The target is a DUF222 domain-containing protein from Mycobacterium, and the sequence used here may represent only one domain of it. Its binding site is a largely helical surface with an adjoining loop, and the binder is an antibody Fv.

Target sequence: MTTSPEQREPVNIDDDVAFITEQMERLKELGDRDGTGNILDDEDVYDLSVRWGTALAGRLPRIAHYSATGALTDCDEHRFQSLCDGLRELSPLIERFKLTHPDLAGCPDTRANGRHRQKKPAAKRRRLLAR

Starting Fv: VH: EVQLVESGGGLVQPGGSLRLSCAASGFDLDFDLVHWVRQAPGKGLEWVASIFFINGIKYYADSVKGRFTISADTSKNTAYLQMNSLRAEDTAVYYCARIGDGDQDNTPFGLDYWGQGTLVTVSS VL: DIQMTQSPSSLSASVGDRVTITCRASQSGNIILAWYQQKPGKAPKLLIYSSSNLQSGVPSRFSGSRSGTDFTLTISSLQPEDFATYYCQQLQQNPLMITFGQGTKVEIK

Modelled complex:
Amino acid sequence: MTTSPEQREPVNIDDDVAFITEQMERLKELGDRDGTGNILDDEDVYDLSVRWGTALAGRLPRIAHYSATGALTDCDEHRFQSLCDGLRELSPLIERFKLTHPDLAGCPDTRANGRHRQKKPAAKRRRLLAR
Amino acid sequence: EVQLVESGGGLVQPGGSLRLSCAASGFDLDFDLVHWVRQAPGKGLEWVASIFFINGIKYYADSVKGRFTISADTSKNTAYLQMNSLRAEDTAVYYCARIGDGDQDNTPFGLDYWGQGTLVTVSS
Amino acid sequence: DIQMTQSPSSLSASVGDRVTITCRASQSGNIILAWYQQKPGKAPKLLIYSSSNLQSGVPSRFSGSRSGTDFTLTISSLQPEDFATYYCQQLQQNPLMITFGQGTKVEIK
Repeated sequence: MTTSPEQREPVNIDDDVAFITEQMERLKELGDRDGTGNILDDEDVYDLSVRWGTALAGRLPRIAHYSATGALTDCDEHRFQSLCDGLRELSPLIERFKLTHPDLAGCPDTRANGRHRQKKPAAKRRRLLAR
Repeated sequence: EVQLVESGGGLVQPGGSLRLSCAASGFDLDFDLVHWVRQAPGKGLEWVASIFFINGIKYYADSVKGRFTISADTSKNTAYLQMNSLRAEDTAVYYCARIGDGDQDNTPFGLDYWGQGTLVTVSS
Repeated sequence: DIQMTQSPSSLSASVGDRVTITCRASQSGNIILAWYQQKPGKAPKLLIYSSSNLQSGVPSRFSGSRSGTDFTLTISSLQPEDFATYYCQQLQQNPLMITFGQGTKVEIK
């Protein structure tokens, strides 16, 4: 596998955070409507279920992995914490709409925990050129 | 070149065991769900098991629970399917496949990479 | 488990025909559907993901659609290389379960 010349690029989670946040907001909006039972509502739920699966299958686990290996900045650890807190708060809606439950085991608890992450060298990552 | 390559198939008697391997080359499976899908001769596709590669969370079809164990070795970029207590109905070509890597906006839950398959025959 | 009922189980068609294959899910919501083509002796090939998105490299004569729990694969003008078996596949996200339809064999008339 050919990689870029021995450069370590900073981890960038901006798109991941934005995507997950968008799905959380969409879930909240569906929860506020109360209603089911028209075709547009069915399409909204279906569309959300697809995007929700994408967020949980790839984006959240990637952020969690970077956190566990010490690759996130302090700022990005806070952003990760905020996502985790928001997902916990959404549990009733996640259950109500039968969405995939996020794996929050890698999330820090609230309060006083771990602004400081003992780093360890991020595992080397090779990018798939076919993306 | 991106490839998934299965190995370990063969002829085994009922009650026997086999271990299948699915090795990836040309890319890392770090954040992928890896799946085993089987196809009995002349029949359709049947999902067998899945593993989320980096953290080891596992899922099984009811027909194989308790008999098959899926696992992963991240250092070898390889997934395994340990098949115990084999039955005649387990005879099939076993494919490994993955759902896309998940780091792009358009992450499909379609199985976009498949291996060539490895034949398991369970026969007296 | 969610069942996918795929129909028809087989069909005969001529080059140029419009072909339609349907999968119905046993329940609504929380499912993602893909379509695959398989030729004898080969692994399946992904055609359509997320019910209606065409996989890269797949000819535009293939399309997919959804109405509620009914999912449809359409080949607008059948070509000689399209004679194959087609499968739908759903992924249920909670709990994670994967189910394939029984397959539709498309044969030359």

All structures here are computed, and each ranking is a prediction of binding from the modelled interface, not a measurement. Numbering is sequential along each chain. Antibody residues are marked VH or VL, and unmarked residues belong to the target.

The first candidate changes VH glycine 26 to phenylalanine, at a CDR-H1 position with no consistent target contact. It ranks level with the starting design and is not kept. The Fv moves and VL Asn30 gains a hydrogen bond to Thr100, but the new ring finds no partner, probably because it lies too far from the target.

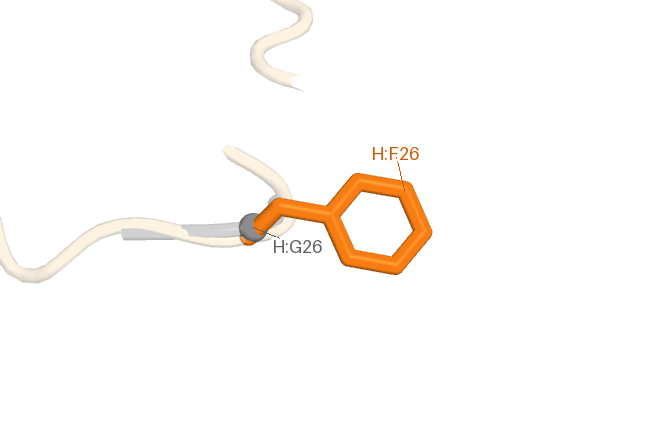
VH glycine 26 to phenylalanine, with the old binder overlaid on the new pose and no target residue near enough to draw; close-ups show old side chains in gray, new ones in orange and target residues in blue. Each close-up shows one of several predicted models, with close polar atoms joined by dashes; the description keeps to bonds found in a majority of the models.

The next candidate combines VH aspartate 103 to leucine in CDR-H3 with VL serine 51 to threonine in CDR-L2. The aspartate has no lasting contact, and the serine grazes Tyr46. The pair ranks lower than the starting design. No reliable binding pose emerges, so neither mutation can be singled out as the cause.

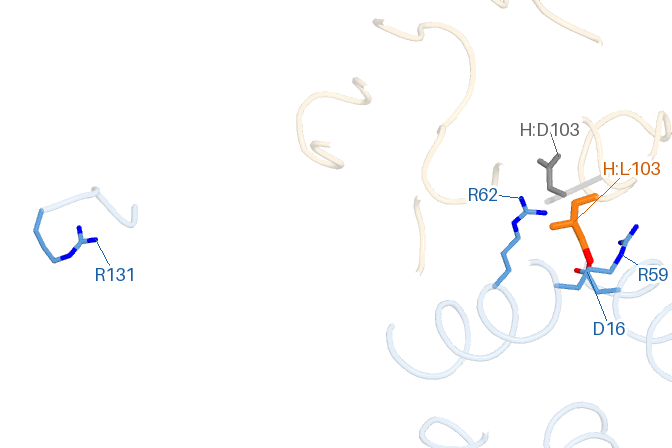
VH aspartate 103 to leucine, with Asp16, Arg59, Arg62 and Arg131.

In CDR-H2, VH asparagine 55 to tryptophan replaces a residue that does not consistently touch the target. This candidate ranks lower, and the Fv cannot be placed with confidence. The bulky indole may be hard to accommodate, but there are no contacts to confirm this.

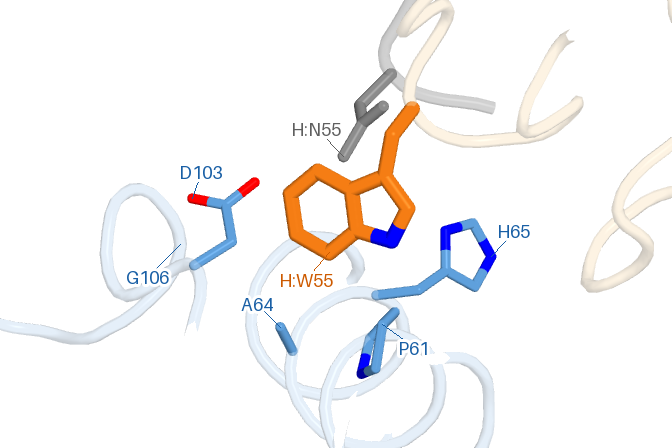
VH asparagine 55 to tryptophan, with Pro61, Ala64, His65, Asp103 and Gly106.

VH leucine 33 to tyrosine alters a CDR-H1 residue with no stable target contact. The candidate ranks higher and becomes the best design so far. The tyrosine rests against Ala57, while VL Asn94 loses its packing with Thr100. The longer side chain probably bridges a gap to the helix that leucine leaves open.

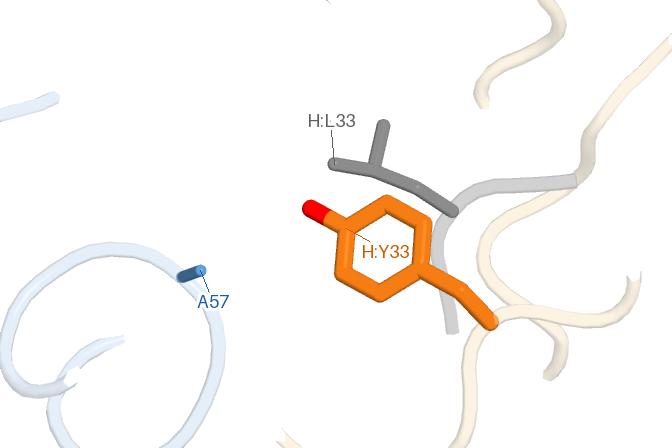
VH leucine 33 to tyrosine, with Ala57.

On this new background, VH threonine 107 to leucine is paired with VL serine 51 to valine. The threonine, in CDR-H3, brushes Thr54, and the serine lies against Tyr46. The ranking is essentially unchanged, and neither mutation is kept. Leucine only skims Arg51 and Thr54, and valine meets Tyr46 as serine does, so the added hydrophobic bulk seems to bury little more surface.

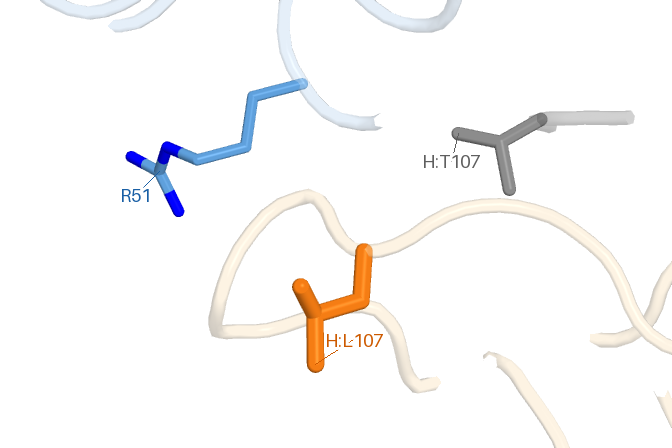
VH threonine 107 to leucine, with Arg51 and the old binder overlaid on the new pose.

VL isoleucine 31 to leucine affects a CDR-L1 residue whose backbone hydrogen bonds to Tyr46. This candidate ranks alongside the best design so far and is set aside. The bond persists, as expected for a main-chain interaction when one similar side chain replaces another.

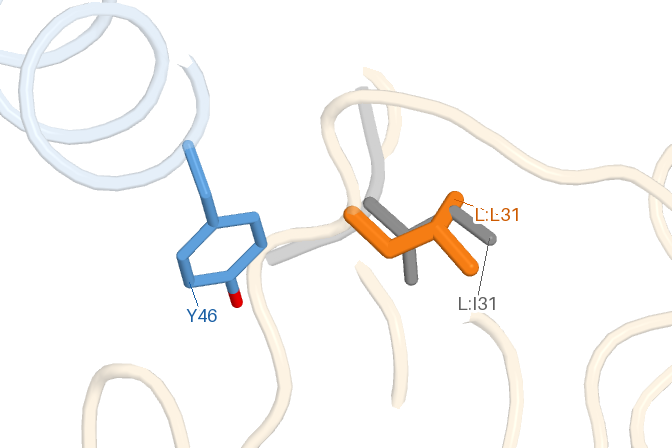
VL isoleucine 31 to leucine, with Tyr46.

VH aspartate 30 to tryptophan replaces a CDR-H1 residue that lies against Arg126 and forms a salt bridge with it. The result ranks lower. The Fv repositions and VL Gln93 meets Gly53, but the tryptophan only grazes His65. That marginal contact probably cannot compensate for the lost charge pair with the target's basic tail.

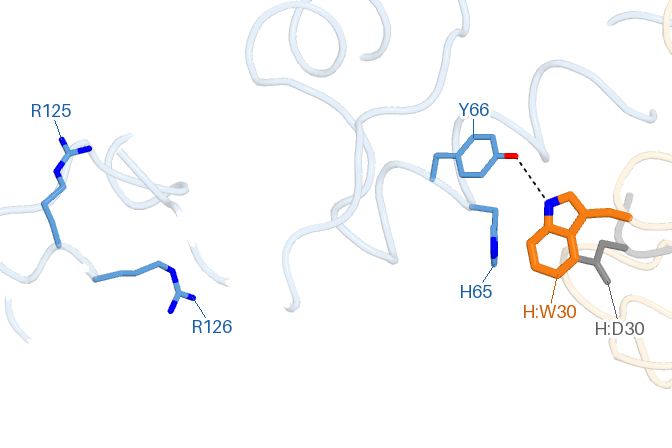
VH aspartate 30 to tryptophan, with His65, Tyr66, Arg125 and Arg126.

VL asparagine 30 to glycine removes a CDR-L1 side chain that sits against Ser49 and hydrogen bonds to the Lys98 backbone. The ranking holds steady, and the asparagine stays. Glycine retains only faint contact with both residues, suggesting that the asparagine's interactions add little net benefit here.

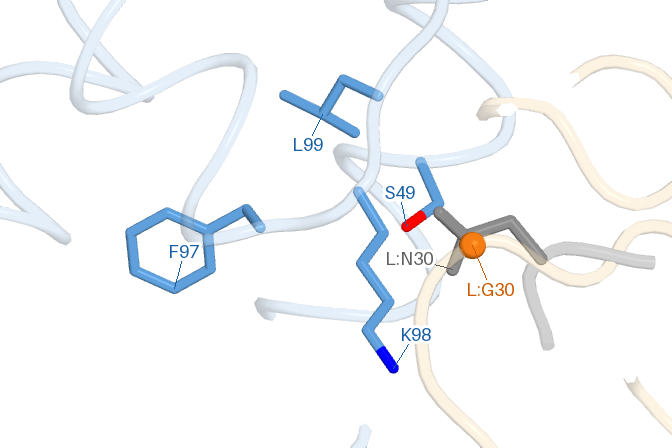
VL asparagine 30 to glycine, with Ser49, Phe97, Lys98 and Leu99.

In CDR-H3, VH aspartate 105 to tryptophan changes a residue in slight contact with Arg59. The candidate ranks neither higher nor lower and is not adopted. The indole lies against Arg59 in an altered pose. Aromatic rings pair well with arginine, but any gain may be offset by losing a nearby negative charge.

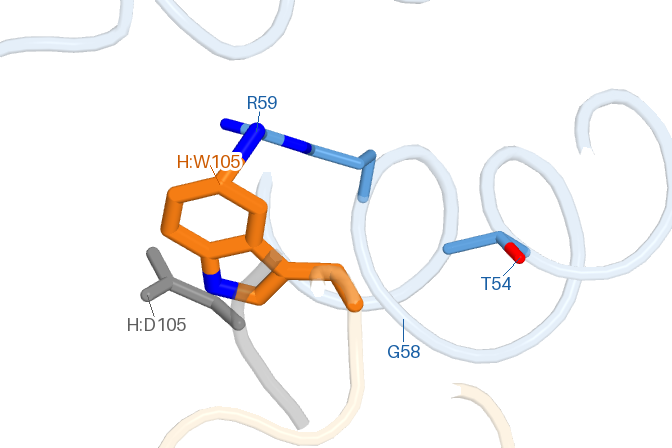
VH aspartate 105 to tryptophan, with Thr54, Gly58 and Arg59.

VL asparagine 94 to serine shortens a CDR-L3 residue that just reaches His101. Again the ranking is comparable, and the mutation is dropped. Serine lightly touches Thr100 instead, so one peripheral contact appears simply to replace another.

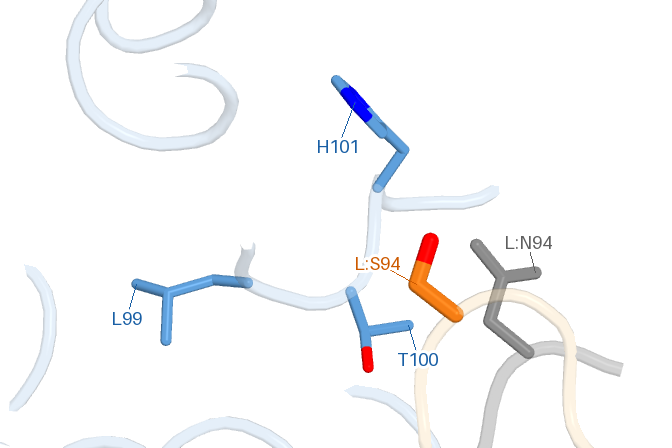
VL asparagine 94 to serine, with Leu99, Thr100 and His101.

VH phenylalanine 52 to tyrosine adds a hydroxyl to a CDR-H2 ring that rests on Pro61. It ranks on a par with the best design so far, which keeps its phenylalanine. The Fv moves and VL Gln93 loses its hydrogen bond to Thr100, but the ring still covers Pro61. Either aromatic side chain seems to suit the proline's nonpolar surface.

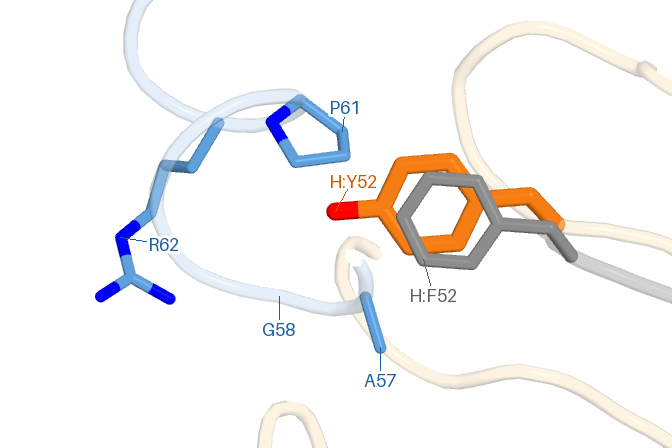
VH phenylalanine 52 to tyrosine, with Ala57, Gly58, Pro61 and Arg62.

VL glutamine 93 to phenylalanine replaces the CDR-L3 side chain that hydrogen bonds to Thr100. This candidate ranks higher and is carried forward as the best design so far. In an adjusted pose, the ring lies across Gly53 and Ala57, and VL Asn94 gains a hydrogen bond to the His101 backbone. These two small helix residues, a turn apart, probably form a shallow patch that a flat ring covers better than a flexible amide.

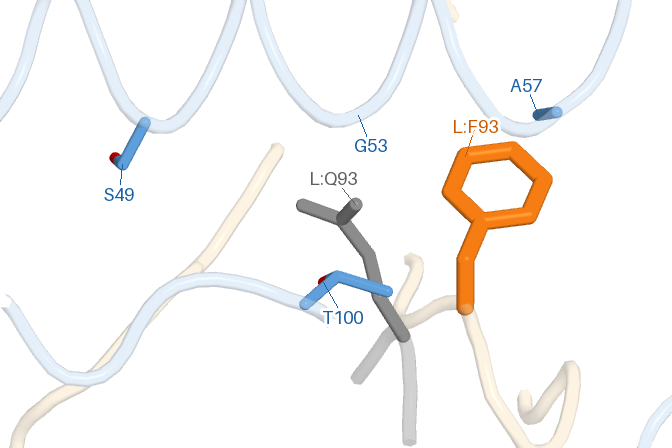
VL glutamine 93 to phenylalanine, with Ser49, Gly53, Ala57 and Thr100.

VH glutamine 104 to aspartate is then combined with VL glycine 29 to isoleucine. The glutamine, in CDR-H3, skims Asp15, Phe19 and Arg59, while the glycine, in CDR-L1, has no regular contact. The pair ranks higher, and both mutations join the best design so far. The Fv resettles with the isoleucine against Ser49 and the VL Asn30 backbone hydrogen bonded to that same serine, while the aspartate makes no lasting contact. A closer fit of CDR-L1 is a plausible reason, but neither mutation is tested alone.

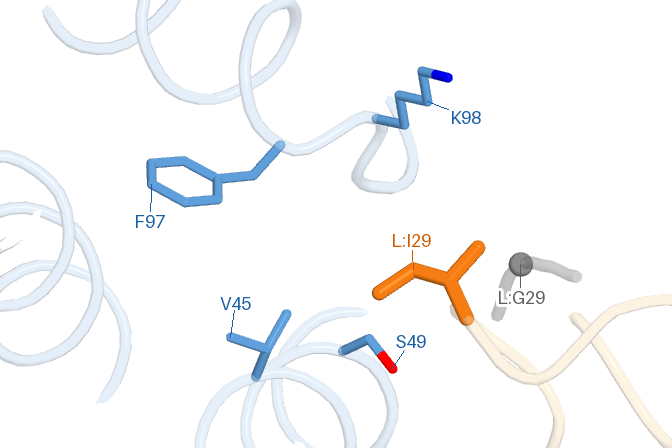
VL glycine 29 to isoleucine, with Val45, Ser49, Phe97 and Lys98.

VH phenylalanine 52 to alanine removes the ring that covers Pro61. The candidate ranks lower than the best design so far. Alanine has no consistent contact, and although VH Ile54 now meets Pro61, VL Ile29 loses its hold on Ser49. Given that tyrosine is tolerated, the position probably needs a side chain large enough to cover the proline.

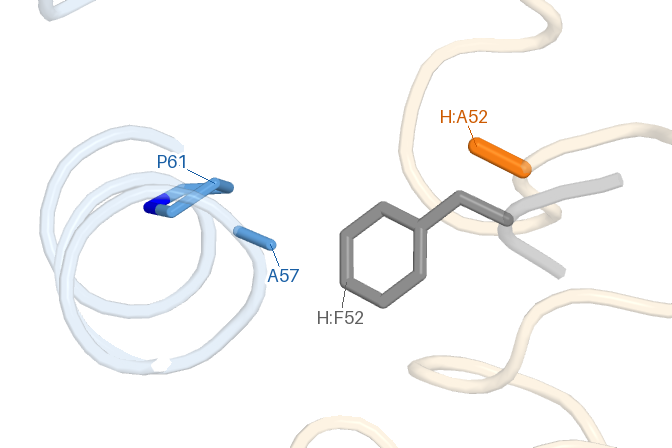
VH phenylalanine 52 to alanine, with Ala57 and Pro61.

VH tyrosine 33 to phenylalanine changes a residue that, in the current design, both rests against Ala57 and hydrogen bonds to its backbone. This candidate also ranks lower. The ring still meets Ala57, but the hydrogen bond is gone. VL Ile29 trades Ser49 for Lys98, and VL Phe93 gains contact with Thr54. Since only the hydroxyl is removed, its bond likely helps anchor the ring to the helix.

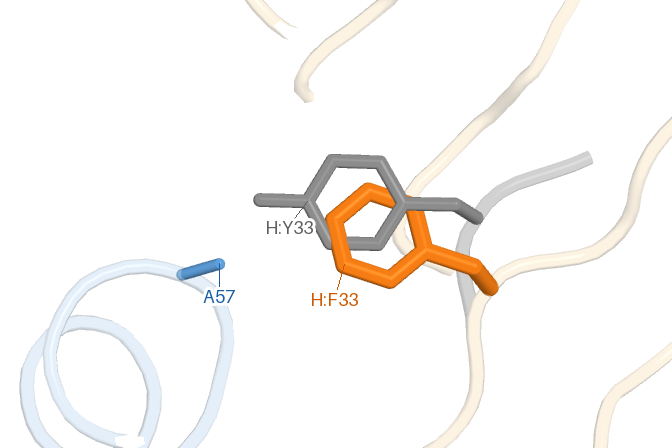
VH tyrosine 33 to phenylalanine, with Ala57.

Within CDR-H3, VH aspartate 101 to glutamate is paired with VH aspartate 105 to glycine. The former has no stable contact, and the latter brushes Phe19. Together they rank lower. Glutamate still finds no partner and glycine grazes Arg59, while VH Phe52 gains contact with Gly58 and VH Phe31 loses His65. A more flexible loop could be responsible, but the contacts do not show which mutation matters.

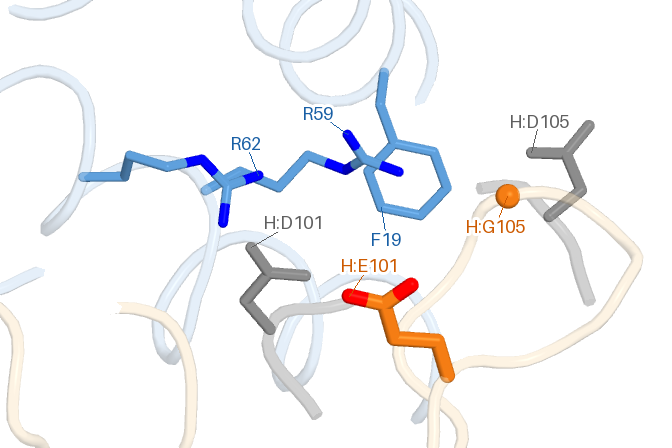
VH aspartate 105 to glycine and VH aspartate 101 to glutamate, with Phe19, Arg59 and Arg62.

The best design overall carries VH leucine 33 to tyrosine, VH glutamine 104 to aspartate, VL glycine 29 to isoleucine and VL glutamine 93 to phenylalanine. It ranks far higher than the starting design, and its interface is predicted with moderate confidence.

Final Fv: VH: EVQLVESGGGLVQPGGSLRLSCAASGFDLDFDYVHWVRQAPGKGLEWVASIFFINGIKYYADSVKGRFTISADTSKNTAYLQMNSLRAEDTAVYYCARIGDGDDDNTPFGLDYWGQGTLVTVSS VL: DIQMTQSPSSLSASVGDRVTITCRASQSINIILAWYQQKPGKAPKLLIYSSSNLQSGVPSRFSGSRSGTDFTLTISSLQPEDFATYYCQQLQFNPLMITFGQGTKVEIK

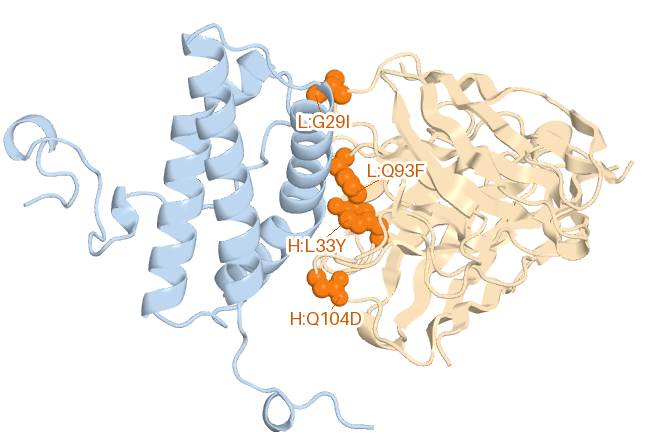
The whole final complex, with the target in pale blue, the binder in pale orange and side chains that differ from the start as orange spheres.

For this target, the predictions favor aromatic coverage of the helix face from Gly53 to Pro61. The best-supported choices are phenylalanine at VL 93 over Gly53 and Ala57, tyrosine at VH 33 with its hydroxyl bonded to the Ala57 backbone, and phenylalanine or tyrosine at VH 52 over Pro61. Isoleucine at VL 29 beside Ser49 is favored in combination with aspartate at VH 104.

Other modelled contacts involve positions that no candidate varies. VH Phe31 meets Arg62, His65 and Tyr66, VH Ile54 meets His65, VH Phe109 meets Thr54, and VL Ile32 meets Val50. From the framework, VL Arg66 forms salt bridges with Asp42 and Glu43 and joins VL Phe71 against Tyr46.

The predictions argue against shrinking VH 52 to alanine, removing the hydroxyl at VH 33, and placing tryptophan at VH 55 or in place of the salt-bridging VH Asp30. They also disfavor the paired mutations involving VH Asp101 and Asp103. Added bulk is no benefit in itself, and appears to help where it fits closely against the helix's small residues.